Edits to a minibinder against a Knr4/Smi1-like domain-containing protein

The binder covered a mixed surface on its target, a Knr4/Smi1-like domain-containing protein: aromatic side chains from helices, together with loops rich in charged residues. The binder, a 74-residue minibinder, met this surface mainly with its strands and loops. All structures and binding effects described here were computed, and experiments would be needed to confirm them.

Target sequence: MTDENRGARLRAAVAALRRAQARSPDLYRYLLGGAIDDETAAAAEADGVPRQFLAFCRVLDGADCGPSVQLFGLEEAEEHQYYCEPVDGSPLPLSPEKLFCVGMIHGTPVFLDRTGGGVLGIPEEHREWFEAERFEHLAQGLDTFFLERLATPEYARLALVDDELVAHDDWLKLLGRAGLAD

Starting binder sequence: MIEIIEVSVNPNYLKKTGRIRYTVPFKLPNDPDKPKIVIVRDGEIVGMAGKNLSEEDKEELKEIAKELVEEAEQ

Here is the predicted structure of the unmutated complex.
């Protein structure tokens, strides 16, 4: 899959989600963020925000999928970079300058690896994110992470939405209405 | 003057351990664009993180973070 093809797939999926949300006044109205403009992206890139993240935010500036899973929009991401830093000298497996926090899963940060572009998470066995001695590799990139882990029925397993609660999850409802749950 | 942004509880930590962990993000006046964090558990500071966080700043924050946790527990 080329970067251009992934970009087109992302834009199509997000467009379907936005149309579904517009038809869905019964759902939580902040499931999907907006989109940043070129001036905002250029200023943030000059401040050191990764180009990959900004490209994603031009399409979807955050997604509040539920209590267990959130992708940060640009402004919120910039406010959460302390997750990258050592906690009292206890570093994560990559140095802070190689990480950029892009969201949260089950109360632990999700990072973009600035060197390889992959999406990294904290293995489930840890009580605290700063205890991690290794990362879990979640996806090859942010577009892929969104398309394959969030904008699909796979989301239910990631978010630990049990079978009993599937019918009540607003993100899963939005996916179904957008034609992304098949 | 140090700006406390918000005190929050980590729901995953609570579910896994049965204990309450507070997260206290804050800004320093001399580095307002780089928020820092204090982590508090059982009335104790268990960690601090953030770029350019001096030892003097850490000592000052210990009293402020404890105070905010006490207020939040009411």
């Amino acid at each position: 899959m080329t970067d251009e093809n992934r970009g087109a797939r992302l834009r199509a999926a997000v467009a379907a989600l936005r149309r579904a949300q517009a038809r869905s006044p019964d759902l939580y109205r902040y499931l999907l963020g907006g989109a940043i403009d070129d001036e905002t992206a250029a200023a943030a890139e000059a401040d050191g925000v990764p180009r990959q993240f900004l490209a994603f935010c031009r399409v979807l500036d955050g997604a509040d999928c539920g209590p267990s899973v959130q992708l940060f929009g640009l402004e919120e991401a910039e406010e959460h970079q302390y997750y990258c830093e050592p906690v009292d000298g206890s570093p994560l497996p990559l140095s802070p300058e190689k990480l950029f926090c892009v969201g949260m899963i089950h109360g632990t940060p999700v990072f973009l690896d600035r060197t390889g572009g992959g999406v990294l998470g904290i293995p489930e066995e840890h009580r605290e994110w700063f205890e991690a001695e290794r990362f879990e590799h979640l996806a090859q990139g942010l577009d892929t992470f969104f398309l394959e882990r969030l904008a699909t029925p796979e989301y239910a397993r990631l978010a630990l939405v049990d079978d009993e609660l599937v019918a009540h999850d607003d993100w899963l409802k939005l996916l179904g209405r957008a034609g992304l749950a098949d | 003057m140090i700006e406390i942004i918000e005190v929050s509880v980590n729901p995953n930590y609570l579910k896994k351990t049965g204990r309450i962990r507070y997260t206290v993000p804050f800004k320093l006046p001399n580095d307002p664009d780089k928020p820092k964090i204090v982590i508090v558990r059982d009335g104790e500071i268990v960690g601090m993180a953030g770029k350019n966080l001096s030892e003097e700043d850490k000592e000052e924050l210990k009293e402020i973070a404890k105070e905010l946790v006490e207020e939040a527990e009411q």

1. The first candidate carried G50N, in a binder loop where the glycine only grazed target E85. Applied to the starting design, the edit yielded a far looser predicted binder and was dropped. No reliable binding pose emerged. Glycine takes little room and allows unusual backbone angles, and the loop may have depended on either property.

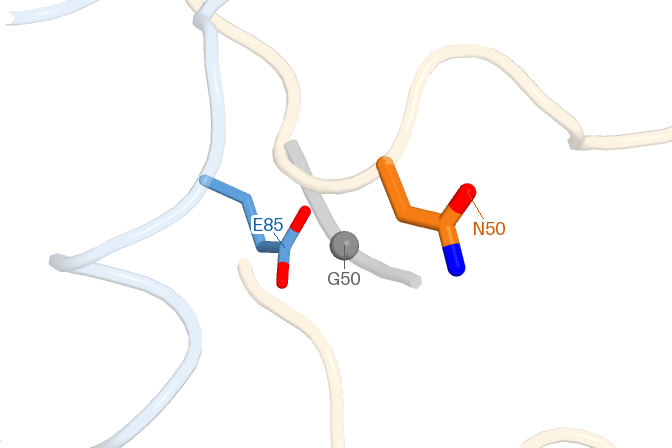
G50N laid onto the earlier design's pose near target E85, with the old side chain gray, the new one orange and target residues blue. Dashes in these pictures mark polar contacts in a single prediction; only those that persist from model to model count as bonds in the text.

2. Y13E replaced a tyrosine in the binder's second strand that lay against target R127 and E128. With this edit, the binder was predicted to bind far less tightly, so the tyrosine stayed. The candidate could not be placed with confidence. Glutamate probably gave up the ring's packing surface while bringing a negative charge close to target E128.

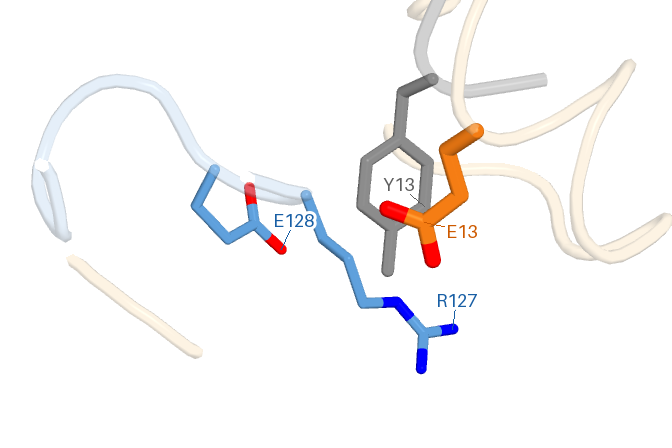
Y13E with target R127 and E128.

3. V46R changed a valine in the binder's fifth strand that had only marginal contact with target V87 and D88. This candidate was modelled as binding much more loosely and was set aside. Its position on the target was uncertain. The valine's faint contacts did not explain so large a loss, though a long, charged side chain may have been hard to accommodate.

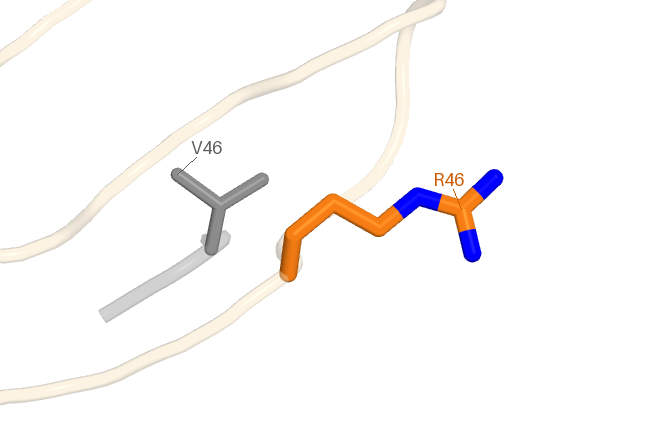
V46R, with no target residue close enough to be drawn.

4. The binder was altered by M48E, also in the fifth strand, where the methionine's backbone formed hydrogen bonds with target D88. Its predicted grip was greatly loosened, and the edit was discarded. No dependable pose remained, plausibly because the new carboxylate repelled that of target D88.

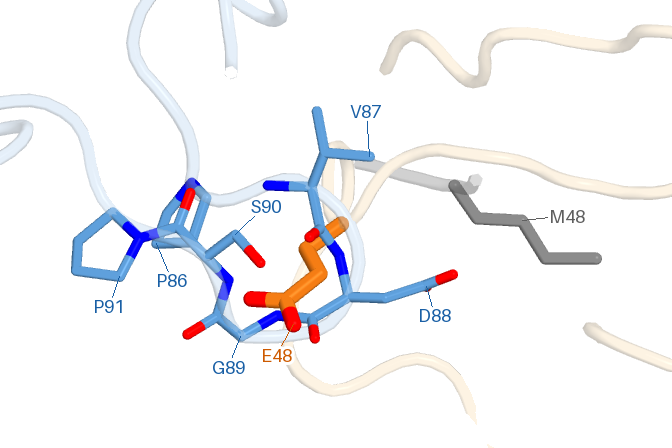
M48E laid onto the earlier design's pose, beside target residues P86 through P91.

5. P25F exchanged a proline in the binder's third strand, which rested on target Y82, for phenylalanine. The computed effect on affinity was strongly detrimental, and proline was retained. The candidate found no convincing placement. A large ring may not have fitted where the compact proline met the tyrosine.

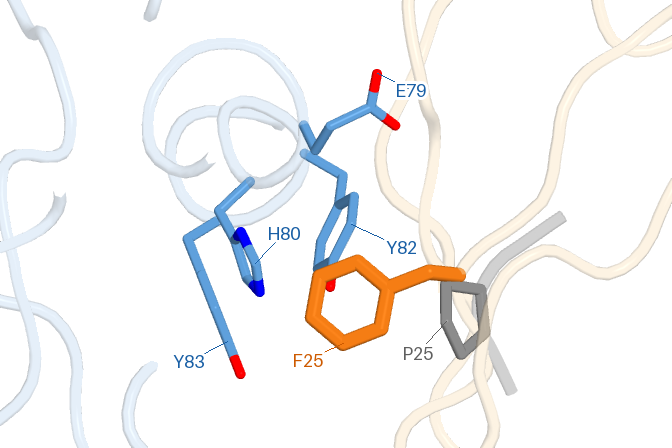
P25F laid onto the earlier design's pose, with target E79, H80, Y82 and Y83.

6. T23I replaced a threonine in the binder's third strand that had no lasting contact with the target. Set against the starting design, the candidate's predicted affinity came out ahead, and it became the best design so far. The isoleucine packed against target W129. It kept the branched shape that suits a strand, and its larger, wholly nonpolar side chain probably matched the tryptophan ring better.

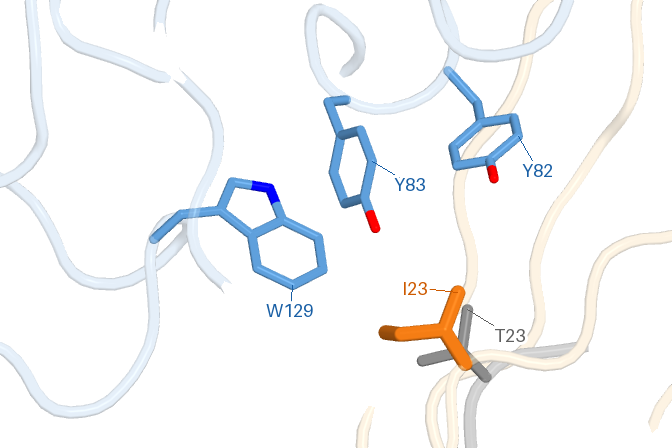
T23I with target Y82, Y83 and W129.

7. T17I changed a binder loop threonine that leaned on target R127. Applied on top of T23I, it yielded a tighter predicted binder and was carried forward. The isoleucine still touched target R127. Elsewhere, binder L14, I23 and R41 gained packing against target G107, Y82 and E128, respectively, while binder N12 left target H106 and binder Y13 lost a hydrogen bond to target E128. The benefit may have come from this wider resettling.

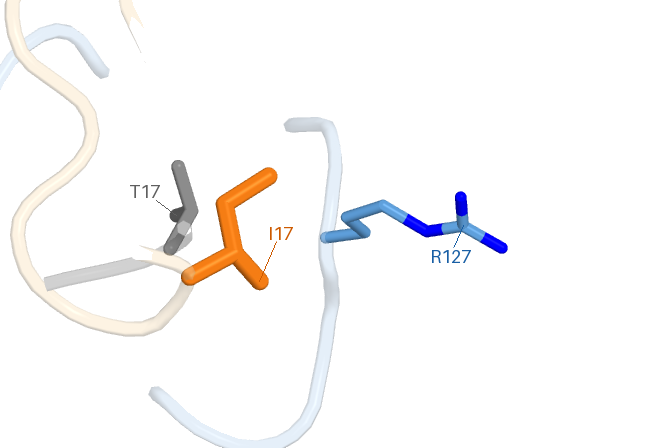
T17I with target R127.

8. R21T removed an arginine in the binder's third strand that formed a salt bridge with target E128, hydrogen-bonded to the backbone of target G107 and lay against target W129. With this edit, the binder was expected to bind far less tightly, so arginine stayed. Threonine scarcely reached target E128, and binder K16 lost its packing against target E124. The short, neutral side chain apparently could not take over the arginine's three roles.

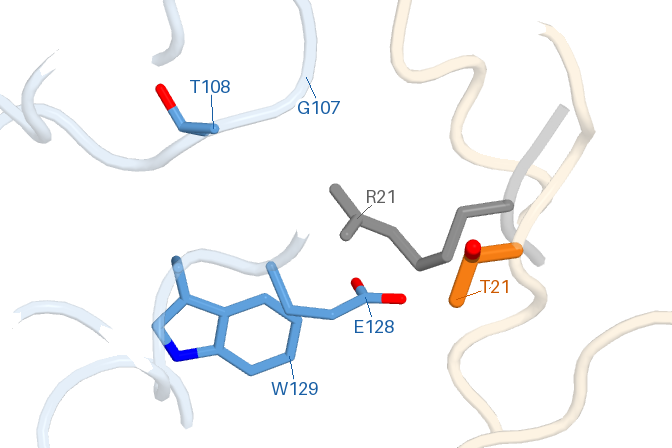
R21T with target G107, T108, E128 and W129.

9. I37E replaced an isoleucine in the binder's fourth strand that nestled against target Y82 and W129. This candidate was predicted to bind much more loosely and was rejected. No trustworthy pose was found. Placing a carboxylate against these rings likely cost both nonpolar contact and the charge's favorable contact with water.

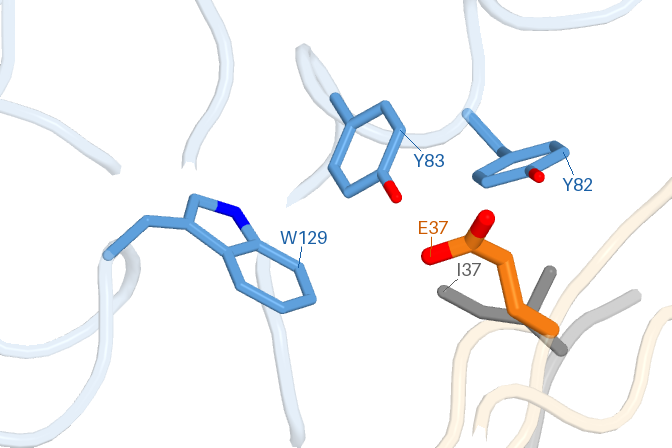
I37E laid onto the earlier design's pose, with target Y82, Y83 and W129.

10. The binder was altered by R21E, at the arginine that engaged target G107, E128 and W129. Its modelled grip was greatly loosened, and the edit was dropped. The candidate had no well-defined placement. Like threonine, glutamate lacked arginine's reach and positive charge, and it probably repelled target E128 as well.

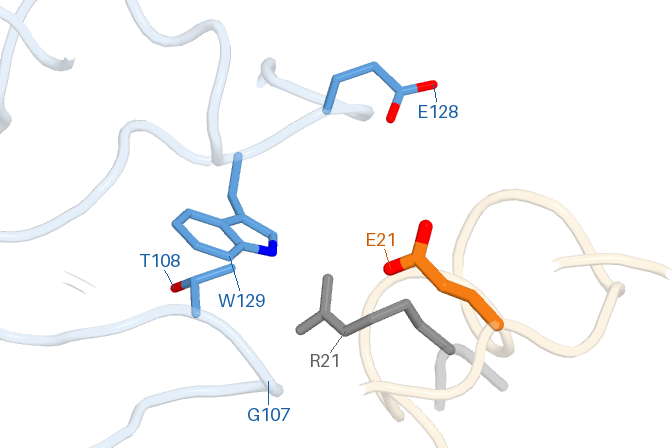
R21E with target G107, T108, E128 and W129.

11. I39F put phenylalanine in the binder's fourth strand, where isoleucine contacted target V87, W129 and F130. The predicted effect on affinity was severely detrimental, and isoleucine was kept. The complex could not be modelled with confidence. Both residues are hydrophobic, so the likely trouble was the size and shape of the rigid ring.

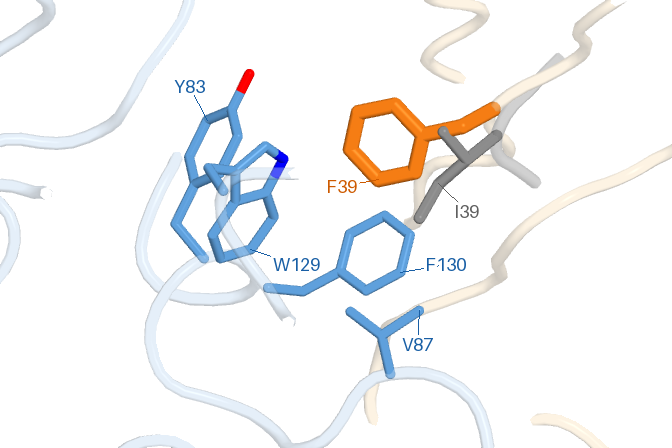
I39F with target Y83, V87, W129 and F130.

12. G47R replaced a glycine in the binder's fifth strand that just brushed target V87 and D88. The candidate's computed affinity came out far behind that of the best design so far, which stood unchanged. No reliable pose emerged. The strand may have run too close to the target to leave room for arginine.

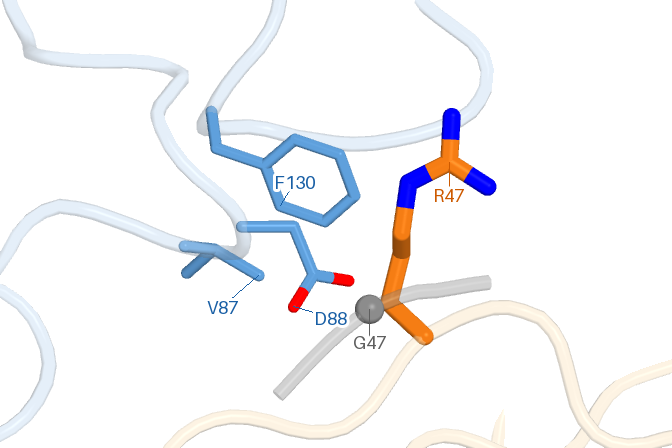
G47R with target V87, D88 and F130.

13. K16I changed a binder loop lysine that hydrogen-bonded to the backbone of target E124 and lay along target E124 and E125. The edit yielded a looser predicted binder and was not kept. Isoleucine made only glancing contact with target H106 and E124, and binder R41 lost its packing against target E128. This acidic loop seemed better served by a positively charged hydrogen-bond donor.

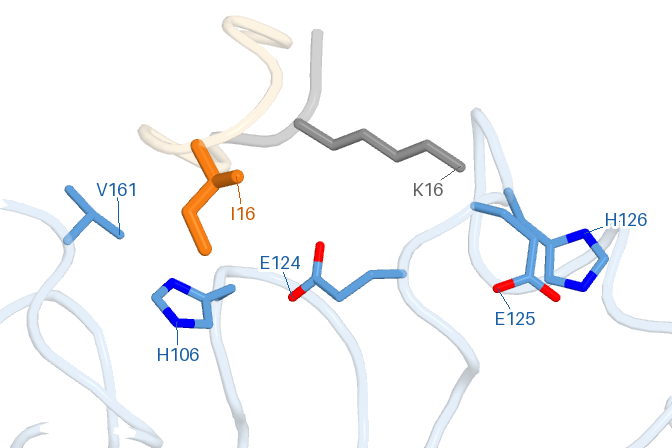
K16I with target H106, E124, E125, H126 and V161.

14. N10E replaced an asparagine in the binder's second strand that had no consistent partner on the target. With this edit, the binder was predicted to bind more tightly, and it became the best design so far. The glutamate hydrogen-bonded to target H80 and Y82 and packed against the histidine, probably helped by its extra length. Binder K16 traded its hydrogen bond to the backbone of target E124 for a salt bridge with that residue, binder R21 gained a hydrogen bond to the backbone of target R127, and binder I23 reached target Y83. Binder I17 and R41 lost their packing against target R127 and E128, respectively.

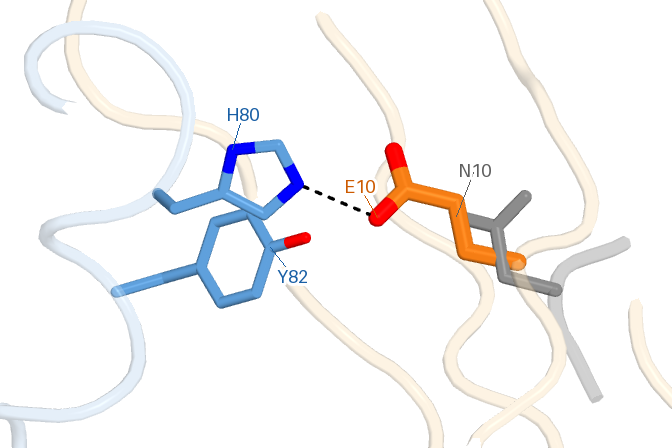
N10E with target H80 and Y82.

15. M48H returned to the binder methionine whose backbone paired with target D88. This candidate was modelled as binding more loosely, so methionine stayed. Histidine preserved the backbone hydrogen bonds, leaving the loss unexplained by the contacts. Taken with M48E, it suggested that a more polar side chain suited this position less well.

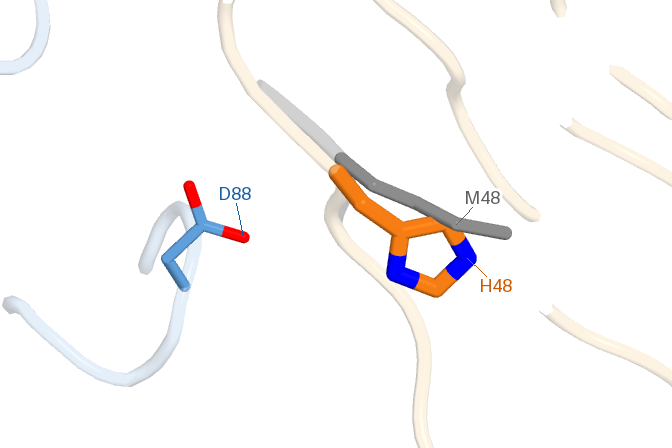
M48H with target D88.

16. The binder was altered by L14N, in the second strand, where leucine sat against target G107. Its predicted grip was loosened, and the edit was discarded. The asparagine touched target H106 instead, and binder K16 gained contact there too. Binder K15 lost a hydrogen bond to the backbone of target A159, while binder I23 and I37 lost contact with target Y83 and W129, respectively. Leucine may therefore have helped to seat the wider interface.

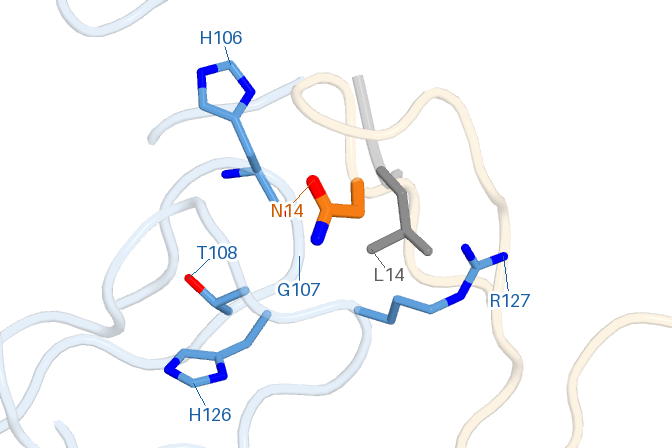
L14N with target H106, G107, T108, H126 and R127.

17. K15E reversed the charge of a binder loop lysine that rested on target H106 and L160 and hydrogen-bonded to the backbones of target A159 and L160. The candidate's predicted affinity came out about even with the best design so far, which was retained. Glutamate only skimmed target P67, S68 and H106. Binder K16 gained contact with target H106, and binder I37 lost contact with target W129. The lysine's contacts apparently contributed little on balance.

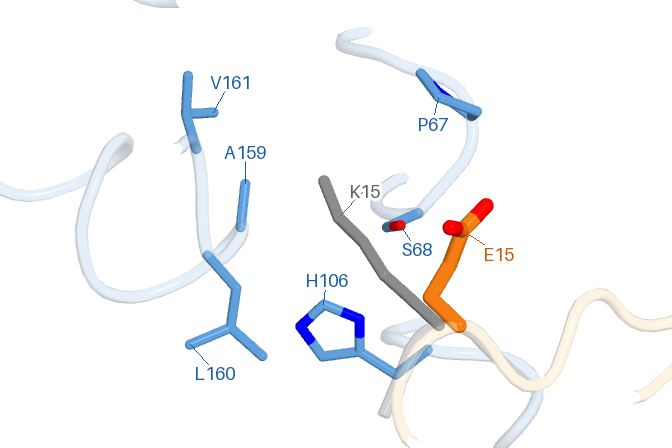
K15E with target P67, S68, H106, A159, L160 and V161.

The best design overall combined T23I, T17I and N10E. It was predicted to bind far better than the starting design, with a confidently modelled interface.

Final binder sequence: MIEIIEVSVEPNYLKKIGRIRYIVPFKLPNDPDKPKIVIVRDGEIVGMAGKNLSEEDKEELKEIAKELVEEAEQ

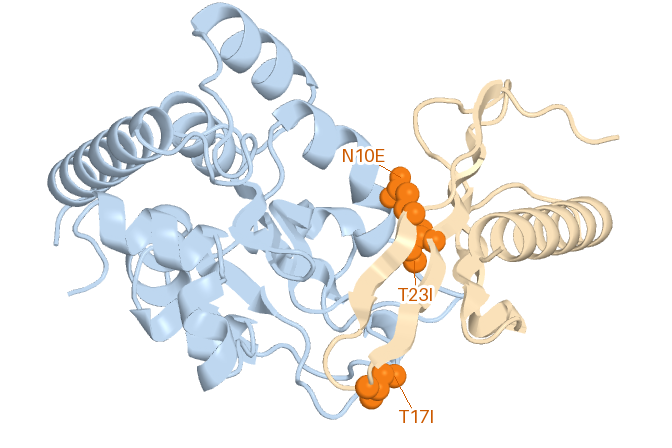
The whole final complex, with the target pale blue, the binder pale orange and the side chains changed by N10E, T17I and T23I as orange spheres.

Against this target, the predictions favored nonpolar side chains of moderate size over the patch formed by target Y82, Y83, V87, W129 and F130. Binder I23, P25, I37 and I39 supplied them. Around that patch, they favored matched polar partners: binder R21 for target E128 and the nearby backbone, binder K16 for target E124, and binder E10 for target H80 and Y82. They also preferred tyrosine at binder position 13, leucine at 14 and isoleucine at 17, the last perhaps acting indirectly. Methionine fared best at binder position 48, where the backbone paired with target D88, while position 15 tolerated a charge reversal.

The predictions argued against phenylalanine at binder positions 25 and 39, against glutamate at 13, 21, 37 and 48, and against giving up the positive side chains at 16 and 21. They also disfavored the larger, polar replacements tried at binder V46, G47 and G50, small residues that seemed to matter despite making little contact with the target.